# Fitting a nanobody to a nucleotidyl transferase domain

How do you cover an oily patch on a protein without stranding the charges beside it? On our target, a polymerase nucleotidyl transferase domain-containing protein from the Microgenomates group, a helical surface places leucine and phenylalanine next to acidic side chains, with arginine and lysines in the flanking loops. A binder has to shield the hydrophobic groups while offering the polar ones something in exchange for the water they lose.

The target sequence: MIVNPFEPELIDKMSQVLKKNDVVYAGIFGSYAKNMQKNESDIDLLIEFNPHKRKTLFDMEDIQYELQNIFNKKVDLVTKNSLNKYIKNEIENSVKVIYG

The starting nanobody: EVQLVESGGGLVQPGGSLRLSCAASGRTFSRLNMGWFRQAPGQEREFVALITASGDTTDYSDSAKGRFTISRDNAKNTVYLQMNSLKPEDTGVYFCAATLHGYRVKRYWGQGTQVTVSS

Computed backbone of the complex, before any changes:
Amino acid sequence: MIVNPFEPELIDKMSQVLKKNDVVYAGIFGSYAKNMQKNESDIDLLIEFNPHKRKTLFDMEDIQYELQNIFNKKVDLVTKNSLNKYIKNEIENSVKVIYG
Amino acid sequence: EVQLVESGGGLVQPGGSLRLSCAASGRTFSRLNMGWFRQAPGQEREFVALITASGDTTDYSDSAKGRFTISRDNAKNTVYLQMNSLKPEDTGVYFCAATLHGYRVKRYWGQGTQVTVSS
Repeated sequence: MIVNPFEPELIDKMSQVLKKNDVVYAGIFGSYAKNMQKNESDIDLLIEFNPHKRKTLFDMEDIQYELQNIFNKKVDLVTKNSLNKYIKNEIENSVKVIYG
Repeated sequence: EVQLVESGGGLVQPGGSLRLSCAASGRTFSRLNMGWFRQAPGQEREFVALITASGDTTDYSDSAKGRFTISRDNAKNTVYLQMNSLKPEDTGVYFCAATLHGYRVKRYWGQGTQVTVSS
């Protein structure tokens, strides 16, 4: 099942979840950003947390849980801090920024 | 699909120790990231400790660091929280939490076990 994560109501719902969890930057990358998604494609989301807020793995998991319910699809979260320098440039060149 | 049962809570004097246990049902234990939260009356549930499914990574809140130790025993499908040097501020209901990262993320909670630290 293919979803359009760029539909305005979905963007609004996703942004509300991300902002309440102290996310200050968000963008979609991967197949959905390139318009190459298939029924089985995961939604890939690049995020950055407010650096002044303490966040744990459980906060990442809470975001994943809420977003998968909004999109009815698996959502993979990646933080900017977790990217190595070789992958970071490629992802940031293709990312569709939601906010931040 | 996963049920979590906490045990080991009780009444203890300041400076004492308790060991909390969280037994997980099902065949997915080795894939669960697990942890503990606590909630004092009138307060929001707060993070205490976590351990990843592999056991390679642990994390603690500032108040738990140095006093509490999280560990896991995959043979018994159980996660432990060893709590030493307990303070009245540690009083609350302690909840076990688990997250399964299979096809989709699923979060599970236990019913909680009461810890009371008072002189």

Numbering runs sequentially along each chain and follows no antibody scheme. Nothing here was measured in a lab: the structures and the effects on binding are all computed predictions. Each trial mutates the working design, meaning the best nanobody so far, and is compared with it. Mutations are carried forward only when they improve on it.

## The polar contacts of CDR3 and CDR2

Trial 1 makes H101T/Y103I in the nanobody's CDR3 loop. H101 lies against target E61 and hydrogen-bonds to it, while Y103 only grazes target K74. The pair is predicted to be damaging, and the variant has no reliable placement on the target. Threonine may be too short to reach E61, though either mutation could be responsible.

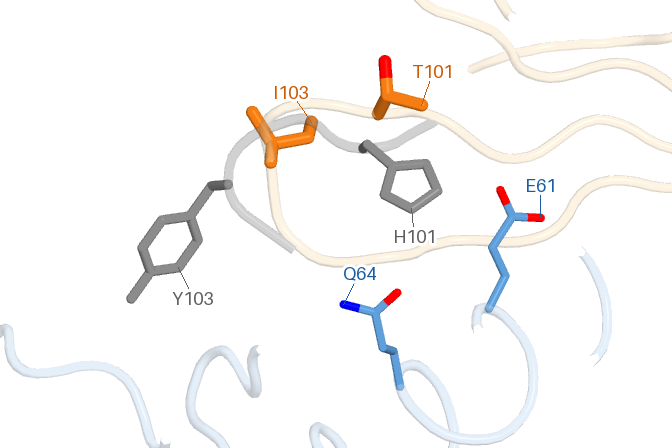
H101T/Y103I laid onto the earlier design's pose near E61 and Q64, with old side chains in gray, new ones in orange and target residues in blue. Throughout, dashed lines are the polar contacts of just the one model drawn; the discussion ignores those that don't recur across predictions.

In trial 2, D59Y replaces a CDR2 aspartate that forms a salt bridge with target R54. The prediction is that this is damaging, with the binding geometry left uncertain. Tyrosine has no negative charge to offer arginine, so the lost ion pair is a likely cause.

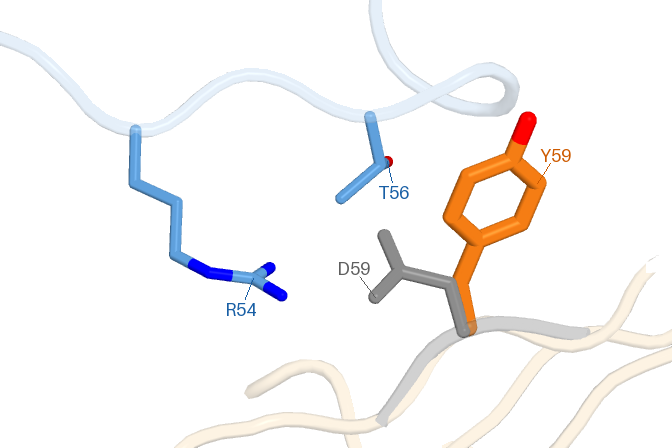
D59Y overlaid on the earlier pose, beside target R54 and T56.

Trial 3 combines M34I/T99R/Y103L. In CDR1, M34 just brushes target F58. In CDR3, T99 sits against target E61 with a hydrogen bond, and Y103 skims target K74. The combination is predicted to be damaging and yields no dependable complex. Arginine beside a glutamate sounds attractive, but it may be too long for the space threonine occupies.

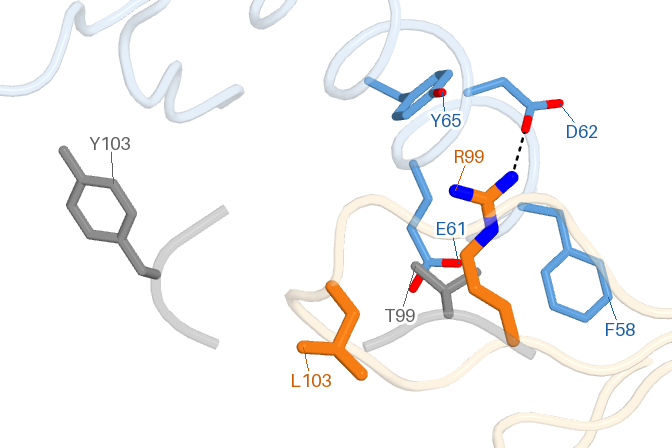
T99R and Y103L with target F58, E61, D62 and Y65.

## The tip of CDR3

Trial 4 is M34W/R104E. Nanobody M34 has only its marginal contact with target F58, whereas R104 rests against target Q68 and N72 and hydrogen-bonds to both the side chain and backbone of N72. These mutations are predicted to be damaging, and no clear pose emerges. Position 34 usually points into a nanobody's core, where tryptophan could be disruptive, so the charge reversal need not be the cause.

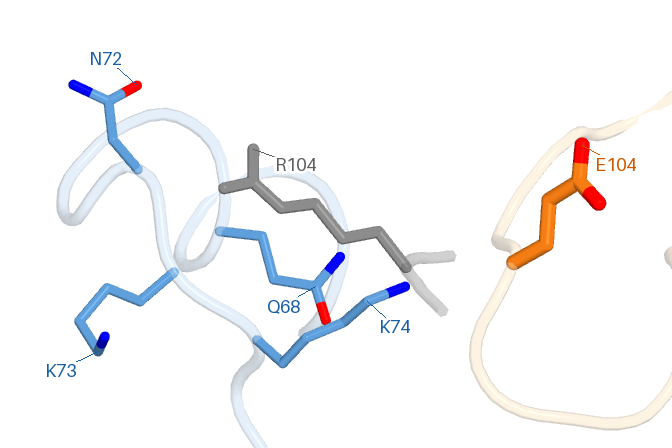
R104E beside target Q68, N72, K73 and K74.

G102R/R104G, in trial 5, moves the arginine along the loop, away from its contacts with target Q68 and N72 and onto a position that barely reaches target K74. This shuffle is predicted to be damaging, with no trustworthy docking. The new arginine may be repelled by the target's lysines, or the new glycine may loosen the loop.

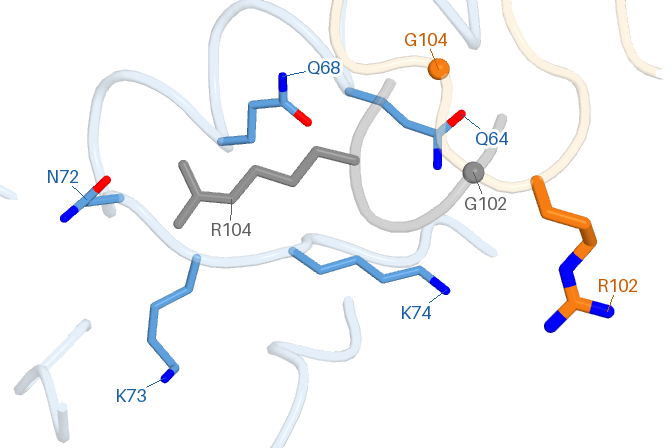
G102R/R104G superimposed on the earlier pose, near target Q68, N72, K73 and K74.

Trial 6 makes R104P alone, replacing the same arginine that engages target Q68 and N72. The change is predicted to be advantageous and enters the working design. Proline itself hardly meets Q68, but its neighbors gain contacts: the G102 backbone hydrogen-bonds to Q68, and Y103 settles against Q68 and bonds to the N72 backbone. Proline restricts backbone rotation, so it probably favors a loop shape that presents those neighbors well.

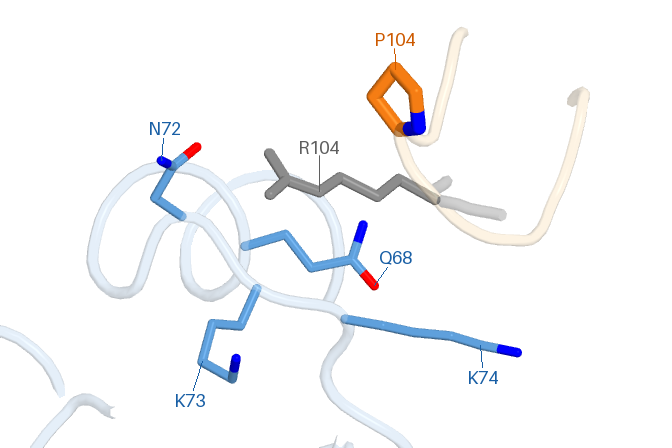
R104P with target Q68, N72, K73 and K74.

## The surface facing the target's phenylalanine

In trial 7, L50S shrinks a CDR2 leucine that leans on target F58. The model calls this damaging. Serine still contacts F58, and now L57 as well, but CDR3 loses the bond from G102 to target Q68 and the contact between V105 and target Y65. A small polar side chain probably covers this oily patch less well and may let the nanobody shift.

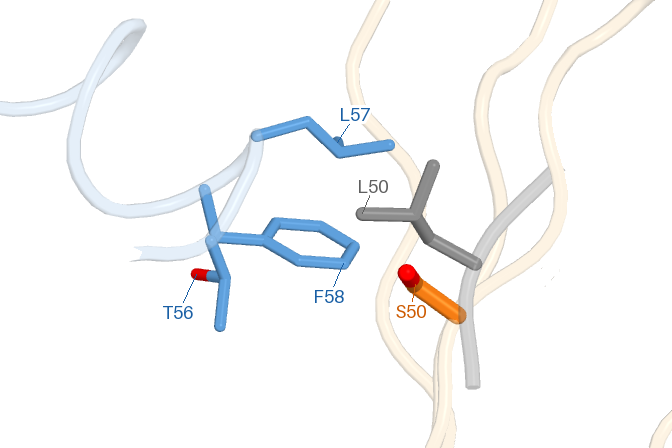
L50S facing target T56, L57 and F58.

Trial 8 introduces G35D at a CDR1 glycine that lightly touches target F58. It is predicted to be severely damaging, and the complex cannot be placed with confidence. Glycine may leave room for the phenyl ring, which aspartate would crowd while also burying a charge.

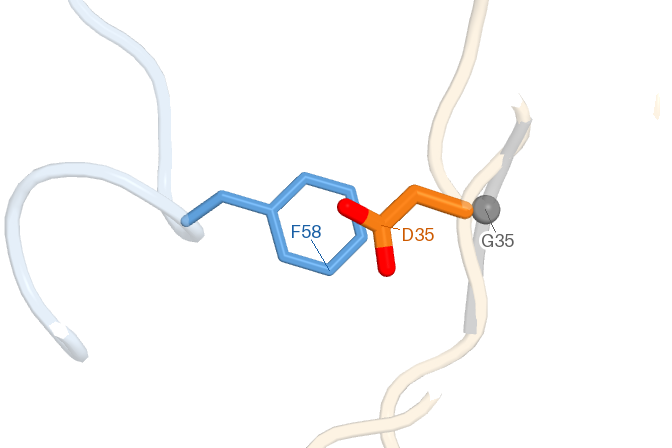
G35D laid onto the earlier pose next to target F58.

Trial 9 pairs G35Q/V105T, changing that glycine beside target F58 and a CDR3 valine resting on target Y65. The predicted result is strongly damaging, without a credible pose. Glutamine is neutral, so crowding could explain both trials at position 35, although the more polar threonine at 105 may contribute here.

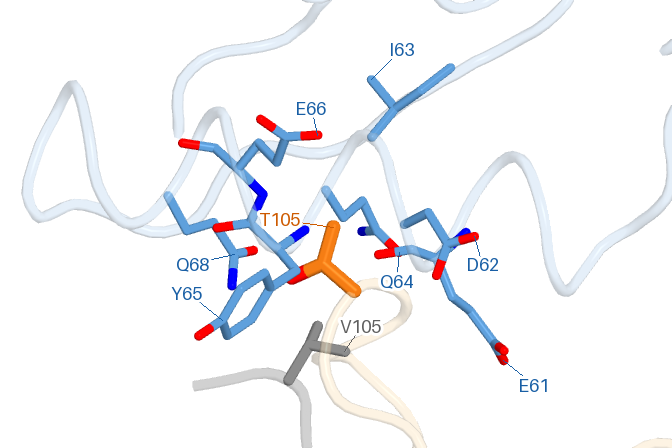
V105T overlaid on the earlier pose, along target residues including Q64, Y65 and Q68.

With L50Y, trial 10 puts an aromatic ring in place of the leucine against target F58. This is predicted to be damaging, and the pose becomes uncertain. Aromatic rings can stack well, but the space here may be too tight for tyrosine and its hydroxyl.

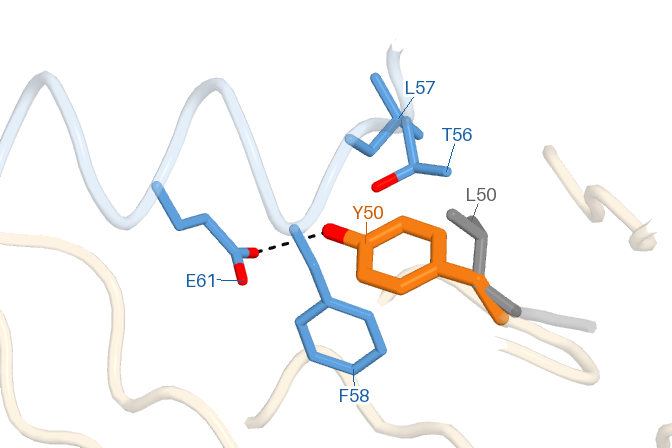
L50Y among target T56, L57, F58 and E61.

Trial 11 tests R107K in CDR3. The arginine lies against target F58, hydrogen-bonds to its backbone and forms salt bridges with target E61 and D62. Although it keeps the charge, the swap is predicted to be damaging and gives no secure placement. Lysine's single amino group probably cannot serve all the partners that arginine's broad, flat guanidinium reaches.

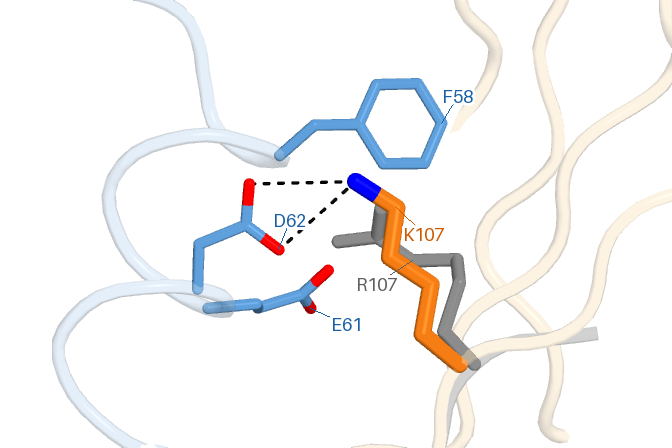
R107K beside target F58, E61 and D62.

## Aromatic and charged contacts across the site

Trial 12, Y103G, removes a CDR3 ring that now lies across target Q68, N72, K73 and K74, at a residue that also hydrogen-bonds to the N72 backbone. The prediction is heavily damaging, with no well-defined complex. Glycine likely gives up a broad contact surface and makes the loop more flexible too.

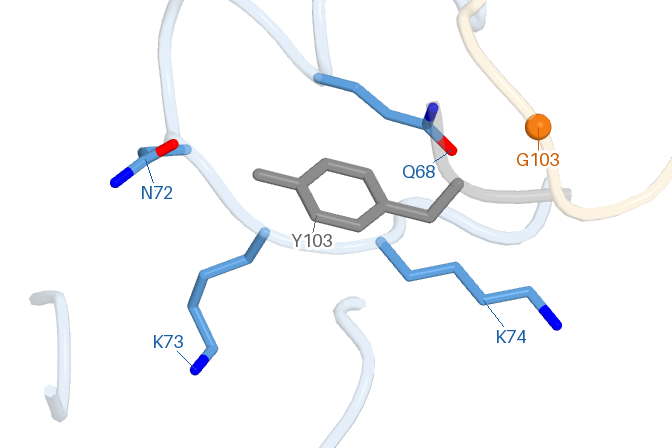
Y103G superimposed on the earlier pose, with target Q68, N72, K73 and K74.

In trial 13, L50F again replaces the leucine touching target F58. Phenylalanine is predicted to be damaging and leaves the docking unresolved. It has no hydroxyl, so tyrosine's polarity is unlikely to be the whole story. Alongside the serine result, this suggests that position 50 needs a hydrophobic side chain of about leucine's size.

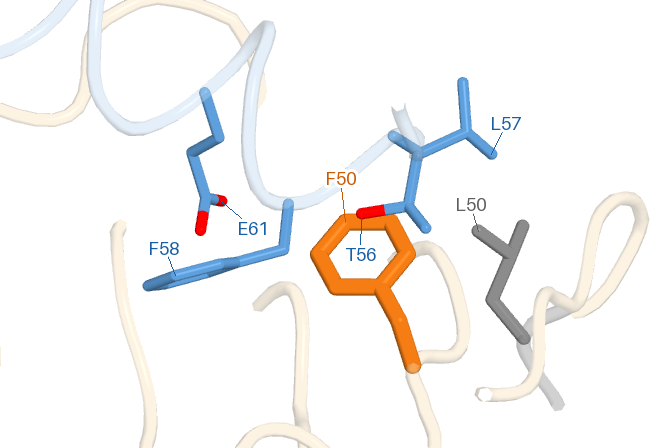
L50F near target T56, L57, F58 and E61.

Trial 14 makes L50R/D59N/T99D, altering the nanobody's contact with target F58, its salt bridge to target R54 and its hydrogen bond to target E61. Together these are predicted to be very damaging, and no reliable pose remains. Each is a plausible cause: arginine brings charge to the oily patch, asparagine removes R54's counter-charge, and aspartate faces another acid.

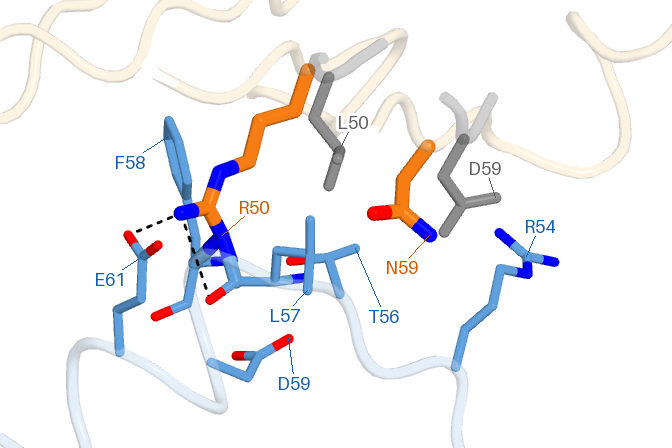
L50R and nanobody D59N with target R54, L57, F58 and E61.

## CDR3 along the helix

Trial 15 brings S54G/G102D/Y103W. In CDR2, S54 has no consistent target contact. The G102 backbone bonds to target Q68, and Y103 spans target Q68, N72, K73 and K74. The set is predicted to be advantageous, so all three mutations join the working design.

W103 covers the same residues, though without the hydrogen bond to N72. Neither G54 nor D102 holds a steady contact, and the V105 backbone now bonds to Q68 as V105 leaves target Y65. The larger ring may lie better along the lysines' hydrocarbon stems, and aspartate may suit their charge from a distance, but no mutation can be credited alone.

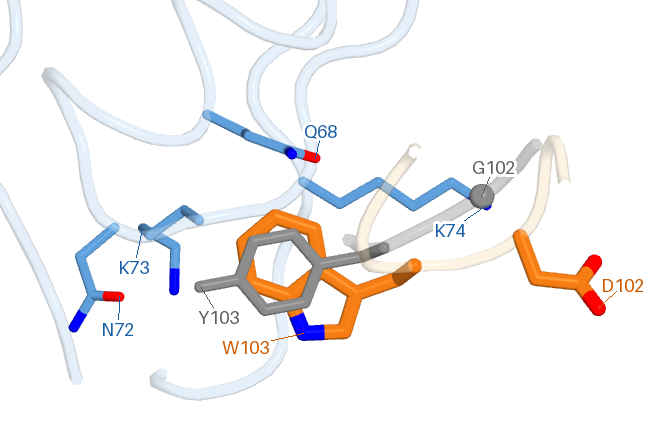
G102D and Y103W with target Q68, N72, K73 and K74.

Trial 16 is L100S/V105L, both in CDR3. L100 makes no lasting contact with the target, and V105 meets it through the backbone bond to Q68. This pair is predicted to be advantageous and is carried forward. L105 keeps that bond and nestles against target Q64 and Y65, while H101 recovers the contact and hydrogen bond with target E61 that it had at the start. S100 stays off the target. Leucine's extra reach is a plausible explanation, though serine could help by adjusting the loop.

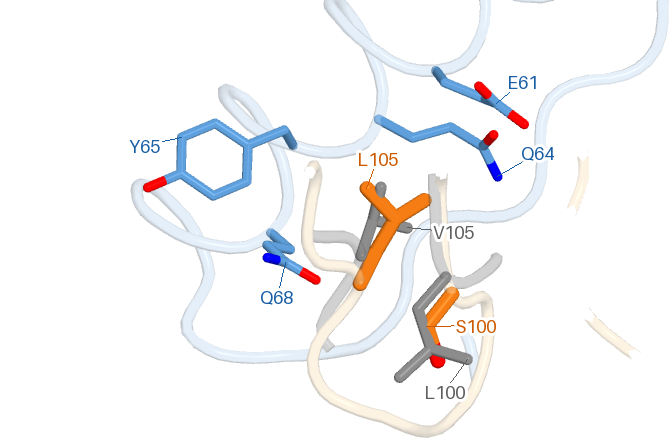
L100S/V105L with target E61, Q64, Y65 and Q68.

In trial 17, H101Y/P104M/L105G replaces the histidine bonded to target E61, the proline skimming target Q68 and the leucine against target Q64 and Y65. The computed effect is severely damaging, with no convincing placement. The loop may lose its polar fit, its stiffness and its hydrophobic contact at once, and these effects cannot be separated.

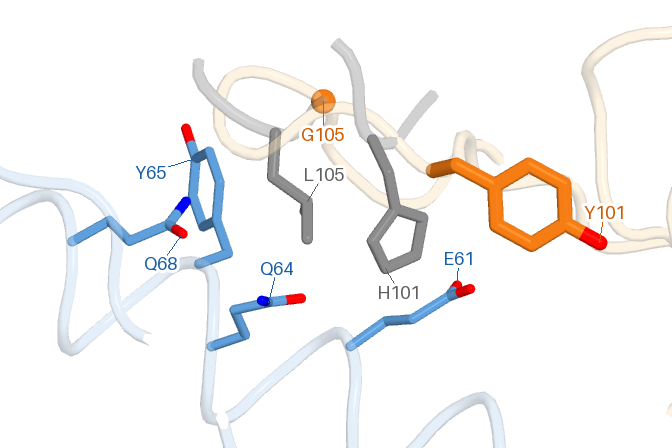
H101Y and L105G near target E61, Q64, Y65 and Q68.

## Around the target's E61

Trial 18 combines T52M/T99H/R107Y. In CDR2, T52 only brushes target L57. T99 hydrogen-bonds to target E61, and R107 engages target F58, E61 and D62. The trio is predicted to be strongly damaging, and its pose is unreliable. Tyrosine cannot replace arginine's salt bridges, which may be the main cost, although the larger residues at 52 and 99 could also crowd the interface.

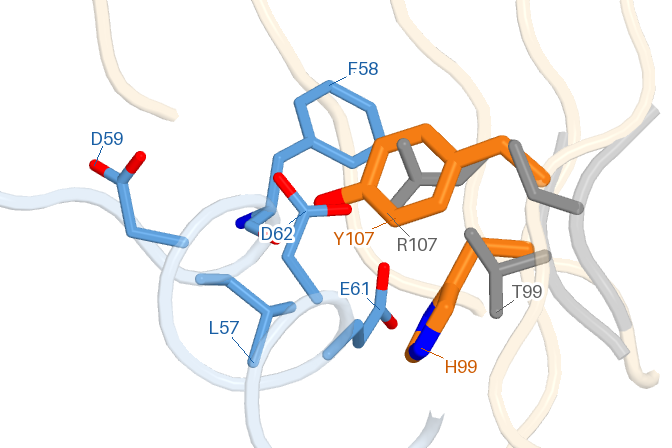
T99H and R107Y laid onto the earlier pose, around target L57, F58, E61 and D62.

Trial 19 makes N33L/T99R. Both original residues hydrogen-bond to target E61, and N33, in CDR1, also rests against target L57. Prediction marks this as highly damaging, with no dependable binding geometry. Leucine cannot donate a side-chain hydrogen bond and arginine may not fit, which could leave E61 covered but short of partners.

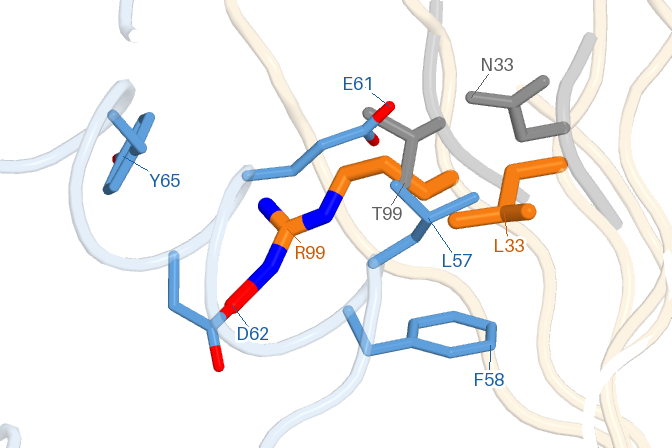
N33L/T99R with target L57, F58, E61, D62 and Y65.

## The assembled interface

The best design overall comes from trial 16 and carries S54G/L100S/G102D/Y103W/P104 in place of R104, together with V105L. It is predicted to be a large improvement on the starting nanobody, and its interface is modelled with confidence.

The final sequence: EVQLVESGGGLVQPGGSLRLSCAASGRTFSRLNMGWFRQAPGQEREFVALITAGGDTTDYSDSAKGRFTISRDNAKNTVYLQMNSLKPEDTGVYFCAATSHDWPLKRYWGQGTQVTVSS

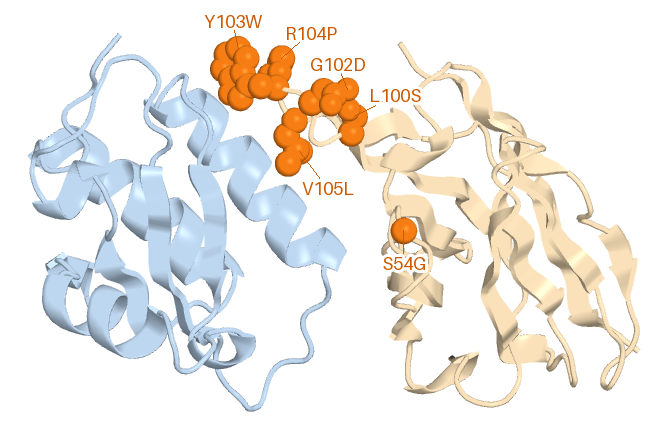
The whole final complex, with the target in pale blue, the nanobody in pale orange and side chains that differ from the start as orange spheres.

## What this target wants from a binder

The predictions favor a close-fitting hydrophobic cover for target L57 and F58. The nanobody's L50 contacts both, and framework residues F37 and F47, which were never varied, also meet F58. Leucine at 50 is preferred over serine or an aromatic ring, and glycine at 35 appears to leave necessary room.

The neighboring charges call for specific partners. Target E61 takes hydrogen bonds from nanobody N33, T99 and H101, although those positions were only changed in combinations. R107 pairs with target E61 and D62, and lysine is not predicted to be an adequate substitute. Target R54 is met by the nanobody's acidic D59 and the backbone of Y60, with framework K65 nearby as a like charge whose effect is untested.

Along CDR3, the predictions favor proline at 104, probably for loop shape, between a large aromatic at 103 and a leucine at 105. In the final model, W103 lies against target K73 and K74, while L105 meets target Q64 and Y65 and bonds through its backbone to Q68. They argue against adding bulk or charge beside F58, stripping polar partners from R54, E61 and D62, or trading CDR3's contact side chains for glycine.